User: The target is the polymerase beta nucleotidyltransferase domain-containing protein from Candidatus Yanofskybacteria.

Target sequence: MVEQDIQKITDTIIEKFKPERIMLFGSRAWGSPNKDSDIDLFIVKDDRKKNTREMAIDLERILSDRDIPLDILVYKPEQITKRLAVNDQFIAKIWRDGKILYERQ

Starting nanobody, numbered sequentially along the chain: QVQLVESGGGLVQAGGSLRLSCTASGRTLSDFDVAWFRQAPGKEREFLATVLWRNDRTYYMDSVKGRFTISRDKGKNTVYLQMDSLKPEDTAVYYCTAVDLSNNVNVYWGQGTQVTVSS

Predicted starting complex, target first:
Amino acid sequence: MVEQDIQKITDTIIEKFKPERIMLFGSRAWGSPNKDSDIDLFIVKDDRKKNTREMAIDLERILSDRDIPLDILVYKPEQITKRLAVNDQFIAKIWRDGKILYERQ
Amino acid sequence: QVQLVESGGGLVQAGGSLRLSCTASGRTLSDFDVAWFRQAPGKEREFLATVLWRNDRTYYMDSVKGRFTISRDKGKNTVYLQMDSLKPEDTAVYYCTAVDLSNNVNVYWGQGTQVTVSS
Repeated sequence: MVEQDIQKITDTIIEKFKPERIMLFGSRAWGSPNKDSDIDLFIVKDDRKKNTREMAIDLERILSDRDIPLDILVYKPEQITKRLAVNDQFIAKIWRDGKILYERQ
Repeated sequence: QVQLVESGGGLVQAGGSLRLSCTASGRTLSDFDVAWFRQAPGKEREFLATVLWRNDRTYYMDSVKGRFTISRDKGKNTVYLQMDSLKPEDTAVYYCTAVDLSNNVNVYWGQGTQVTVSS
């Protein structure tokens, strides 16, 4: 049930947003989720025109007809490099312990 | 274990150019995102540019865009920072860093190379 919902959401994001990577984080990746827990997604998109806020708006529009509570973070690849270089523990936790749902080859 | 050594720093007049090198031993830099940072006296460390391991795309902060160019030479296991149109404000210690984005996130820093731009 939840696994099928995550797969459908992932497929939609791949098709319409074309990210570099999608990761599951939070309780559904490393915690003890219940049926009411959010689906926490960490998305990497290499976009030369749009900033992070504009990309987040695009994602909300793409996913607007879903009933499932989503918590979505979107980052550019260079932001991840910059933050990891200076020891951002939040990004490092997601990168190390998150579950990869999709990665572009 | 990766060791990074920066070189190519020195004294240069404003308007001049320098090319910094970051050479790795232990592992190939093509497996890493490589970034350049700098730190001027009394200031916080500043991110400048990065080249991504996956597709070799490059990104620059606005303060250096158009003047600095990051590039990778896989044959020499080296990443360069070509710095043109140098300004006294570019005076700093320049550091290269390698970020391993595999399952274990490891970050390596070089010792730095001094760049001094005279007015």

Every structure and binding effect here is a computational prediction, not a measurement.

Is the nanobody predicted to bind more weakly or more strongly with D33→K + R54→K + Y59→H + L101→F?

Model: Much more weakly. The original residues hydrogen-bond to the target's T81, R104, D46 and W95, respectively. The variant has no reliable placement, so the loss cannot be traced to any one substitution. The starting design remains the template, the best so far, on which each variant is built.

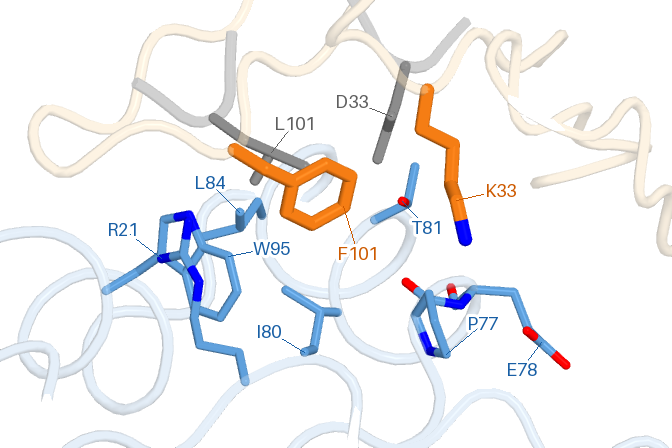
L101→F and D33→K near target residues including T81 and W95, with old side chains gray, new ones orange and the target's residues blue. Each close-up shows one of several predicted models, with close polar atoms joined by dashes; only those that persist from model to model count as bonds in the text.

User: Is R54→K alone good or bad for predicted binding?

Model: Good. In CDR2, the arginine hydrogen-bonds to the backbone of target R104. Lysine keeps that bond and adds a salt bridge to target E103, which probably outweighs the binder's R57 losing its packing against target D46. This becomes the template.

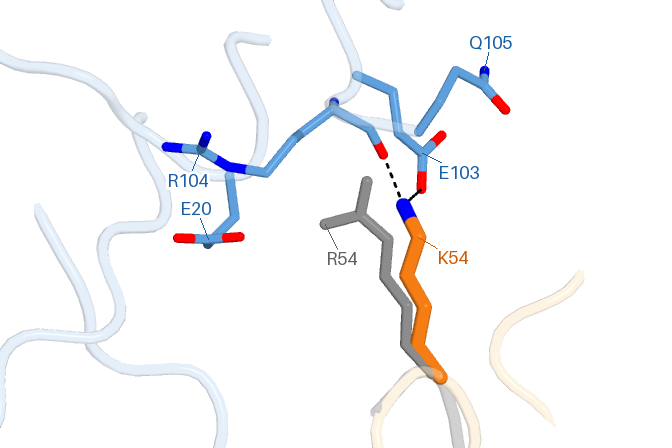
R54→K beside target E20, E103 and R104.

User: Suppose someone swaps in D33→Y. Is that a predicted upgrade?

Model: No, a large downgrade. D33, in CDR1, sits against the target's helical T81 and hydrogen-bonds to it. With tyrosine, no dependable complex emerges, perhaps because the ring is too bulky for that spot.

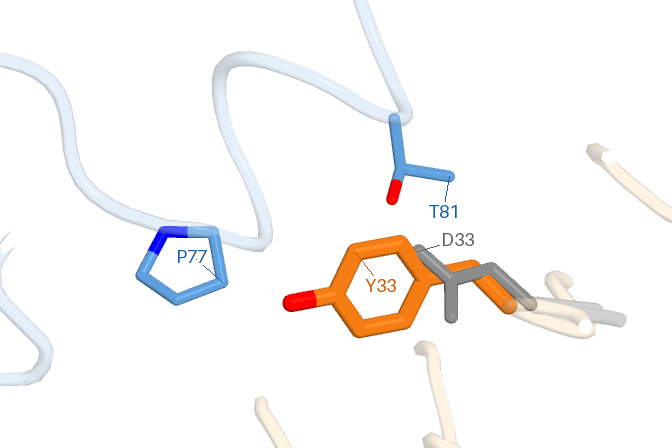
D33→Y with target P77 and T81.

User: Choose a label for the predicted effect of N103→T: beneficial, detrimental or neutral.

Model: Neutral. This CDR3 asparagine only grazes target R96, and threonine makes no lasting contact, so little seems to be at stake. The template keeps N103.

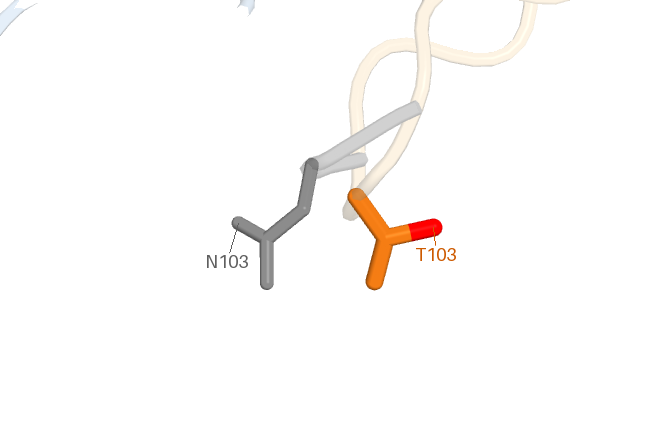
N103→T, with no target residue near enough to draw.

User: Up, down or flat: predicted binding after K54→L + R57→S + Y59→A + V107→P?

Model: Far down. L54 loses its hold on target E103 and R104, S57 gives up the salt bridge to target D46, and A59 cannot hydrogen-bond to D46. P107 still meets target A85 and adds N87. Stripping polar contacts from CDR2 is the likely cost, though no substitution is isolated.

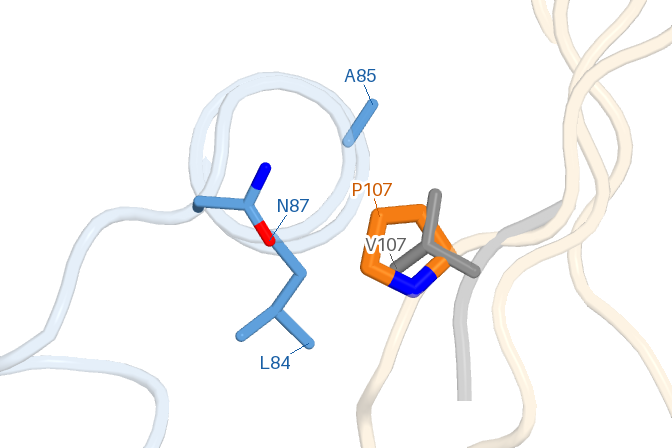
V107→P near target L84, A85 and N87.

User: Is modelled binding weaker or stronger with Y59→F + T97→I + V105→L?

Model: Weaker. F59 stays against target E78 but lacks the hydroxyl that bonded to D46. In CDR3, I97 fits more closely against target A85 and L105 additionally reaches A92, while framework W109 loses its packing with A85. The added packing apparently fails to cover the losses.

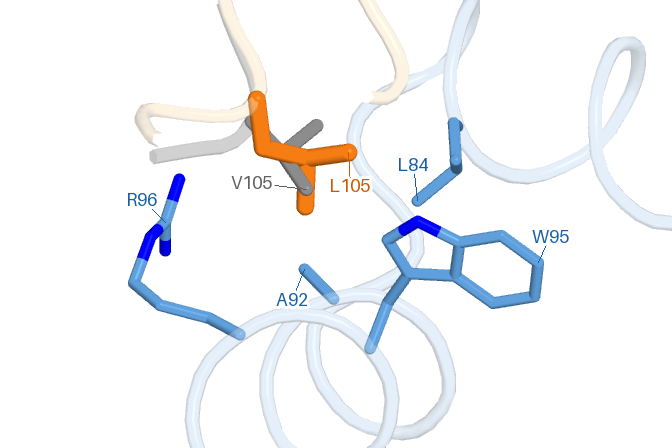
V105→L among target L84, A92, W95 and R96.

User: Good or bad for computed binding: D33→S + K54→H + V99→I + L101→V?

Model: Bad. S33 and I99 preserve their predecessors' contacts, but H54 trades target E103 and R104 for D46 and P77. V101 touches target W95 without the former backbone hydrogen bond, and W109 loses its bond to target A85. These losses may outweigh the new contacts in CDR2.

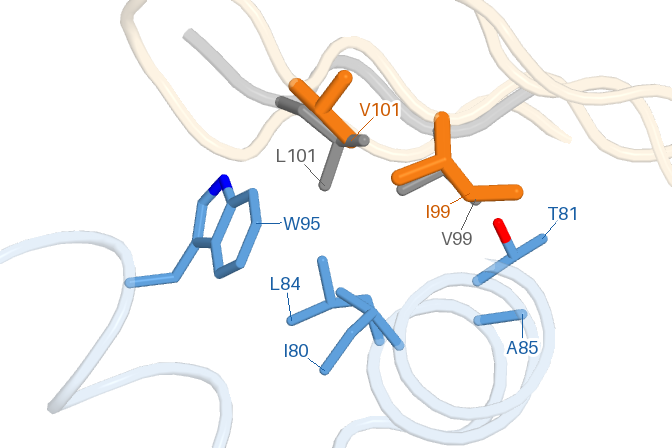
V99→I and L101→V near target T81, L84, A85 and W95.

User: Would T50→N + L101→N + V105→M be an upgrade in the predictions?

Model: No, a downgrade. The nanobody docks differently: position 50 moves from target E78 to F90, N101 leaves W95 for T52 and Q79, and M105 leaves L84, W95 and R96 for K76, Q79 and K82. Disturbing both CDR3 contacts with W95 may unseat the original arrangement.

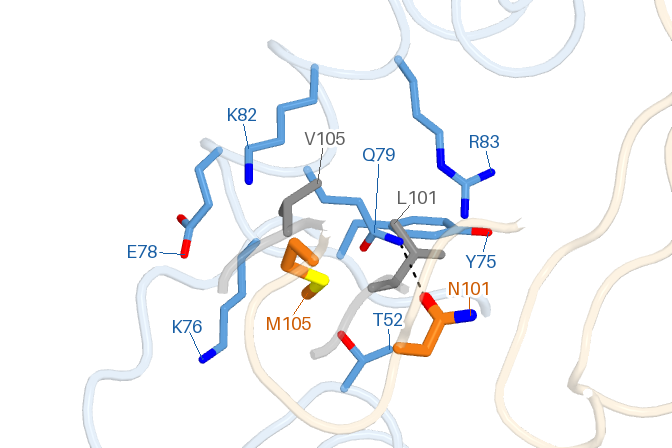
V105→M and L101→N near target T52, K76, Q79 and K82, with the template overlaid on the variant's pose.

User: Is R57→H + S102→M + V105→P expected to be beneficial, detrimental or neutral?

Model: Beneficial. R57 forms a salt bridge with target D46 but lies near the positive R48. The mostly uncharged histidine hydrogen-bonds to D46, plausibly without that repulsion, and the binder's N55 now bonds there too. P105 retains valine's contacts with target L84, W95 and R96 and may stiffen CDR3. M102 has no stable contact, where serine brushed W95. The credit cannot be divided, and all three enter the template.

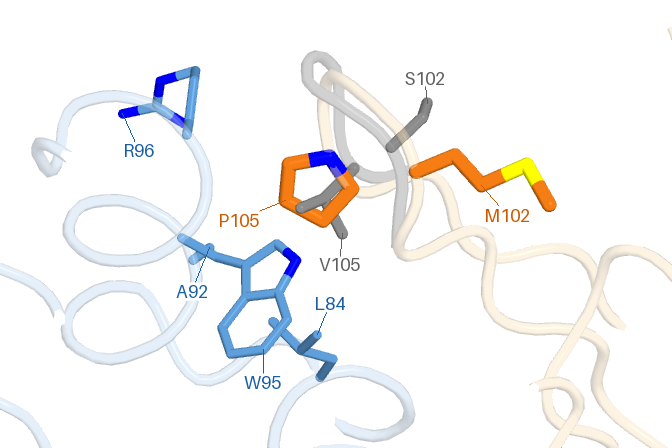
V105→P and S102→M near target L84, W95 and R96.

User: Does predicted binding go up, go down or stay flat after D33→N + Y59→H + N104→D?

Model: It goes far down, and the nanobody shifts. N33 still bonds to target T81, while H59 switches its hydrogen bond from target D46 to E78. The binder's N104 rested against target R96, and aspartate loses that contact despite its complementary charge. Which change matters most is unclear.

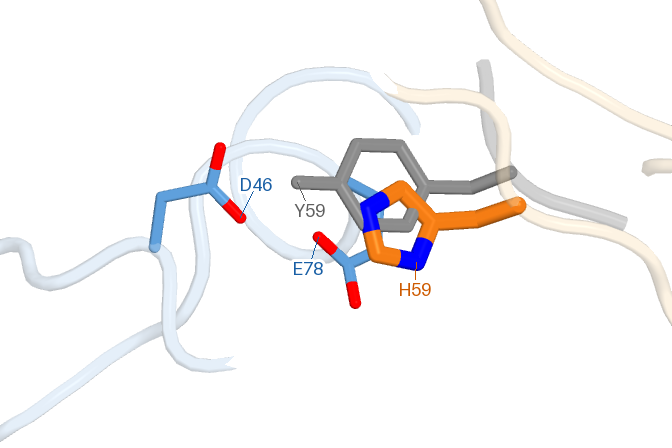
Y59→H beside target D46 and E78.

User: Weaker or stronger, as predicted: the binder with L52→Y + K54→R + Y59→F + V107→P?

Model: Stronger. Leucine at 52 meets only target P77, whereas tyrosine also lies against D46 and E20 and hydrogen-bonds to E20. R54 keeps lysine's links to target E103 and R104 and adds a salt bridge to E20, as its broad charged tip allows. L101 gains a backbone bond to target R21, though it loses its packing with W95.

F59 gives up the bond to target D46, and P107 touches A85 but not L84. Both appeared in weaker variants, so a losing combination need not condemn its members. Engaging E20 plausibly drives the gain, and all four join the template.

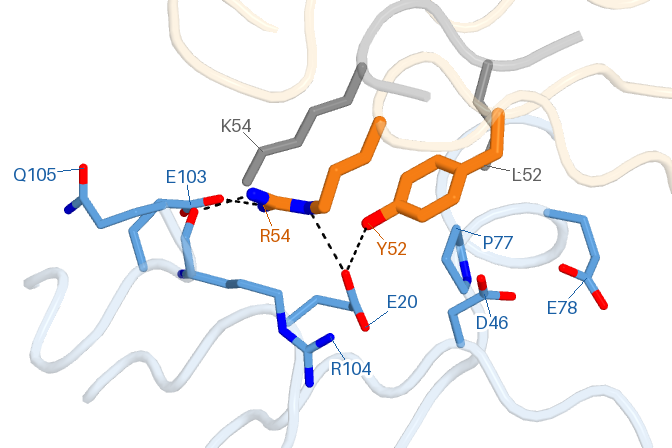
K54→R and L52→Y with target E20, D46, P77, E103 and R104.

User: Is R54→Y + T97→Q + L101→Y predicted to be good or bad for binding?

Model: Very bad. The nanobody adopts another pose, with Y54 at target A56, I57 and E60, and Y101 at T52, R53 and Q79. Q97 loses threonine's faint contact with target A85. Tyrosine cannot replace arginine's salt bridges to E20 and E103, which may help explain the move.

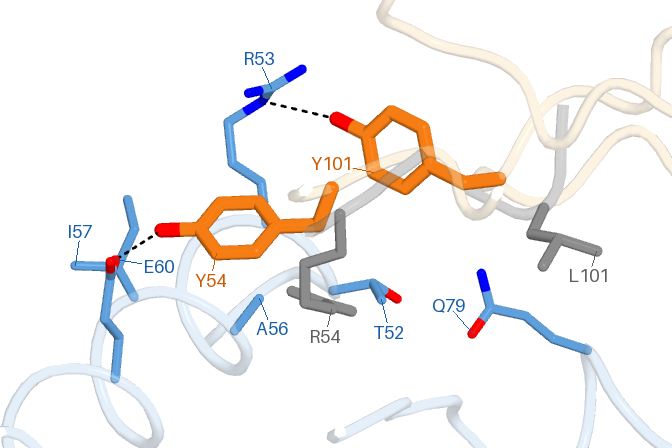
R54→Y and L101→Y near target T52, R53, E60 and Q79, with the template overlaid on the variant's pose.

User: Suppose D33→Y goes into the current template. Is it a predicted upgrade here?

Model: No, again a large downgrade. The ring lies against target P77 and T81, but the hydrogen bond to T81 is gone. The binder's Y52 also loses target E20 and D46, suggesting that the added bulk disturbs CDR2. Extra packing by L101 does not compensate.

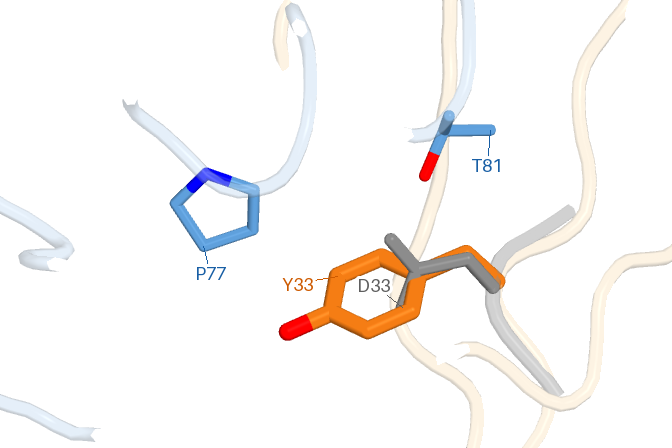
D33→Y beside target P77 and T81.

User: Which label fits the prediction for L101→V: beneficial, detrimental or neutral?

Model: Strongly detrimental. Valine keeps the backbone bond to target W95 but loses the one to R21, and the binder's V99 comes away from target T81. Branching next to the backbone may reshape CDR3, although these modest contact changes hardly explain so large a drop.

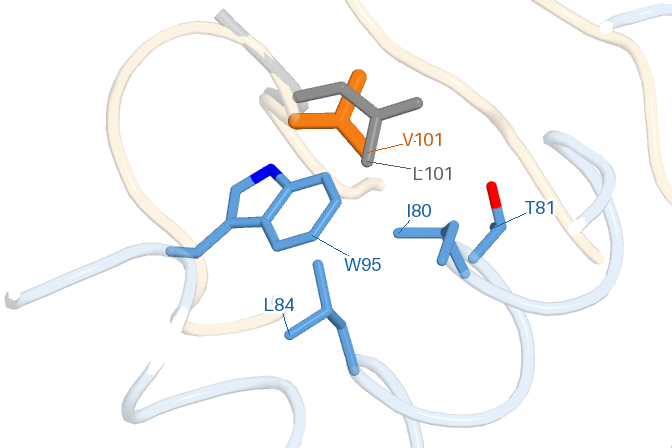
L101→V near target I80, T81, L84 and W95.

User: Up, down or flat: modelled binding after P107→G?

Model: Sharply down. Proline rests on target A85, and glycine has no side chain to do so. The nanobody shifts, with framework F47 moving from target K82 to A85 and V86, and F37 losing V86. Lost packing and a more flexible loop could both contribute.

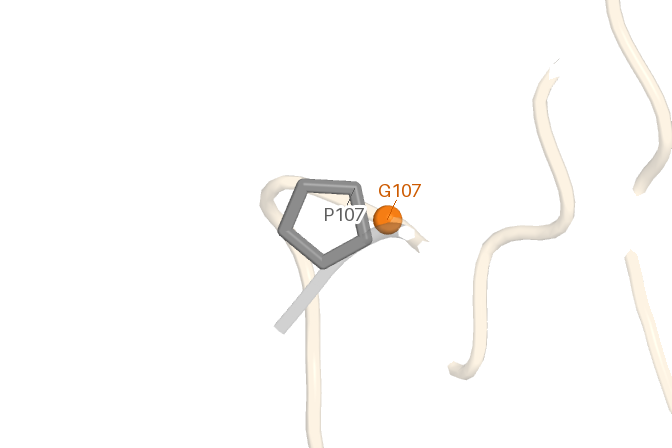
P107→G with the template overlaid on the variant's pose and no target residue close enough to draw.

User: Is binding expected to be weaker or stronger with F32→L + D33→Y + D56→G?

Model: Far weaker, with no trustworthy pose. The binder's F32 and D56 have no persistent target contacts, whereas D33 bonds to target T81. Since D33→Y is damaging by itself, it could account for the result.

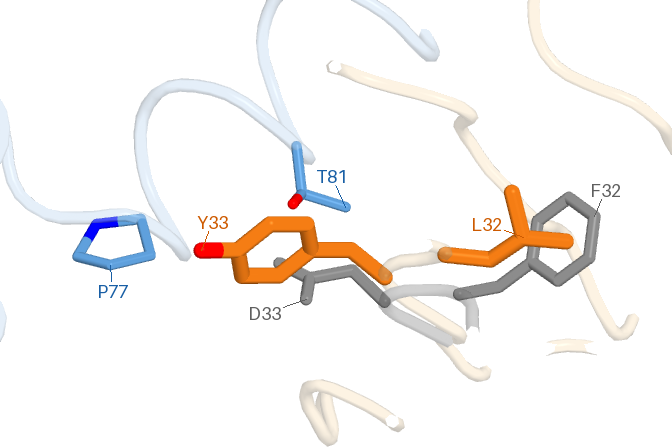
D33→Y and F32→L near target P77 and T81.

User: Good or bad for predicted binding: F32→L + D33→Y + L101→V?

Model: Very bad, and the placement is again uncertain. D33→Y and L101→V each hurt alone, the former removing the bond to target T81 and the latter the bond to R21. The effect of F32→L remains unknown.

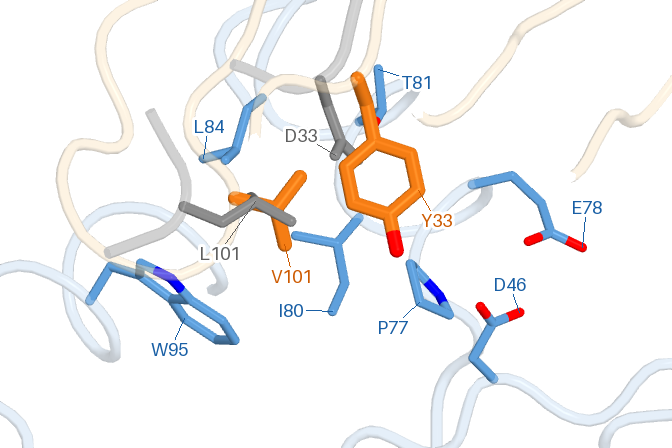
L101→V and D33→Y near target P77, T81, L84 and W95.

User: Would swapping in A35→G + R54→S + L101→I upgrade computed binding?

Model: No, it is a large downgrade with a different docking. G35 loses alanine's slight contact with target T81, S54 merely skims target I72, and I101 bonds through its backbone to Q79 instead of R21 and W95. As before, losing both R54 and L101 accompanies a move away from the site.

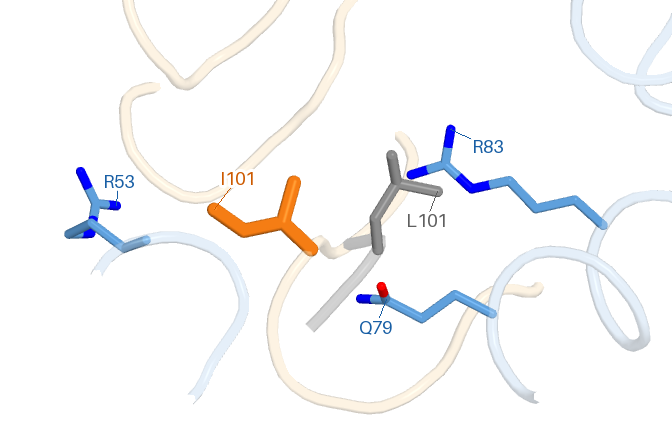
L101→I near target R53, Q79 and R83, with the template overlaid on the variant's pose.

User: Is A35→N predicted to be beneficial, detrimental or neutral?

Model: Strongly detrimental, with no credible complex. The binder's A35 only just reaches target T81, so its own contact explains little. A larger, polar side chain may not fit between the nanobody and that helix.

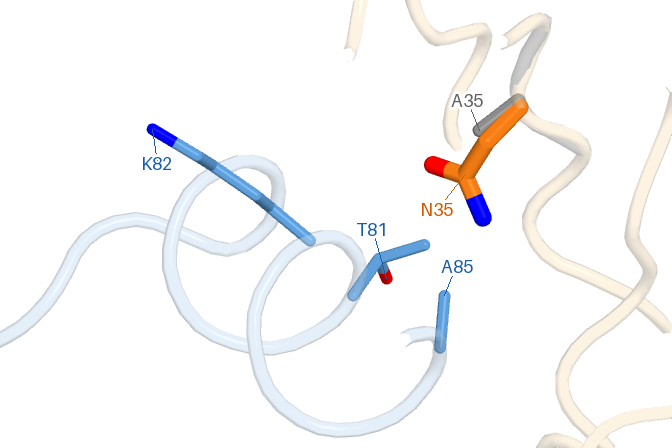
A35→N near target T81, K82 and A85, with the variant overlaid on the template's pose.

User: Which design comes out best, and what does this target want from a binder?

Model: The best carries L52→Y + R57→H + Y59→F + S102→M + V105→P + V107→P, with position 54 back at arginine. It is predicted to bind far better than the start, with a confidently modelled interface.

Its sequence is: QVQLVESGGGLVQAGGSLRLSCTASGRTLSDFDVAWFRQAPGKEREFLATVYWRNDHTFYMDSVKGRFTISRDKGKNTVYLQMDSLKPEDTAVYYCTAVDLMNNPNPYWGQGTQVTVSS

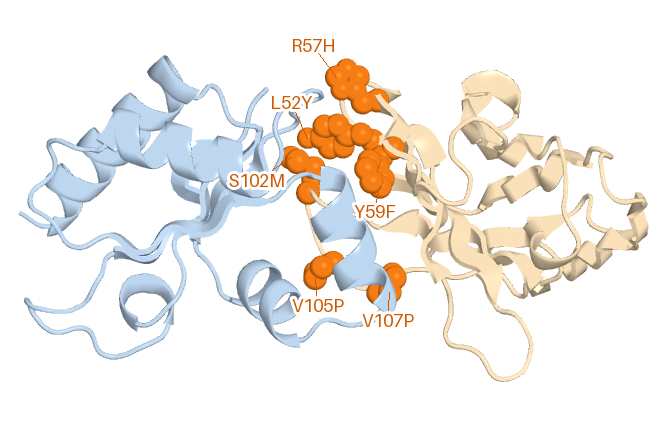
The whole final complex, with the target pale blue, the binder pale orange and side chains that differ from the start as orange spheres.

In CDR2, the predictions favor a long, positive side chain at 54 facing target E20 and E103. Lysine beats arginine in the starting context, while arginine serves well alongside Y52, which also bonds to E20. N55 and H57 offer hydrogen bonds to target D46 without setting a full positive charge beside R48, and an aromatic ring at 59 covers E78.

Along the target helix bearing T81, L84 and A85, they favor the small, hydrogen-bonding D33, a compact A35, and nonpolar contacts from V99, P105 and P107, backed by framework F37, F47 and W109. Leucine is preferred at 101, where the backbone bonds to target R21 and W95.

The clearest things to avoid are tyrosine at 33, asparagine at 35, valine at 101 and glycine at 107, each of which sharply lowers predicted binding alone. Replacing the basic residue at 54 with an uncharged one also looks unfavorable, though that evidence comes only from combinations.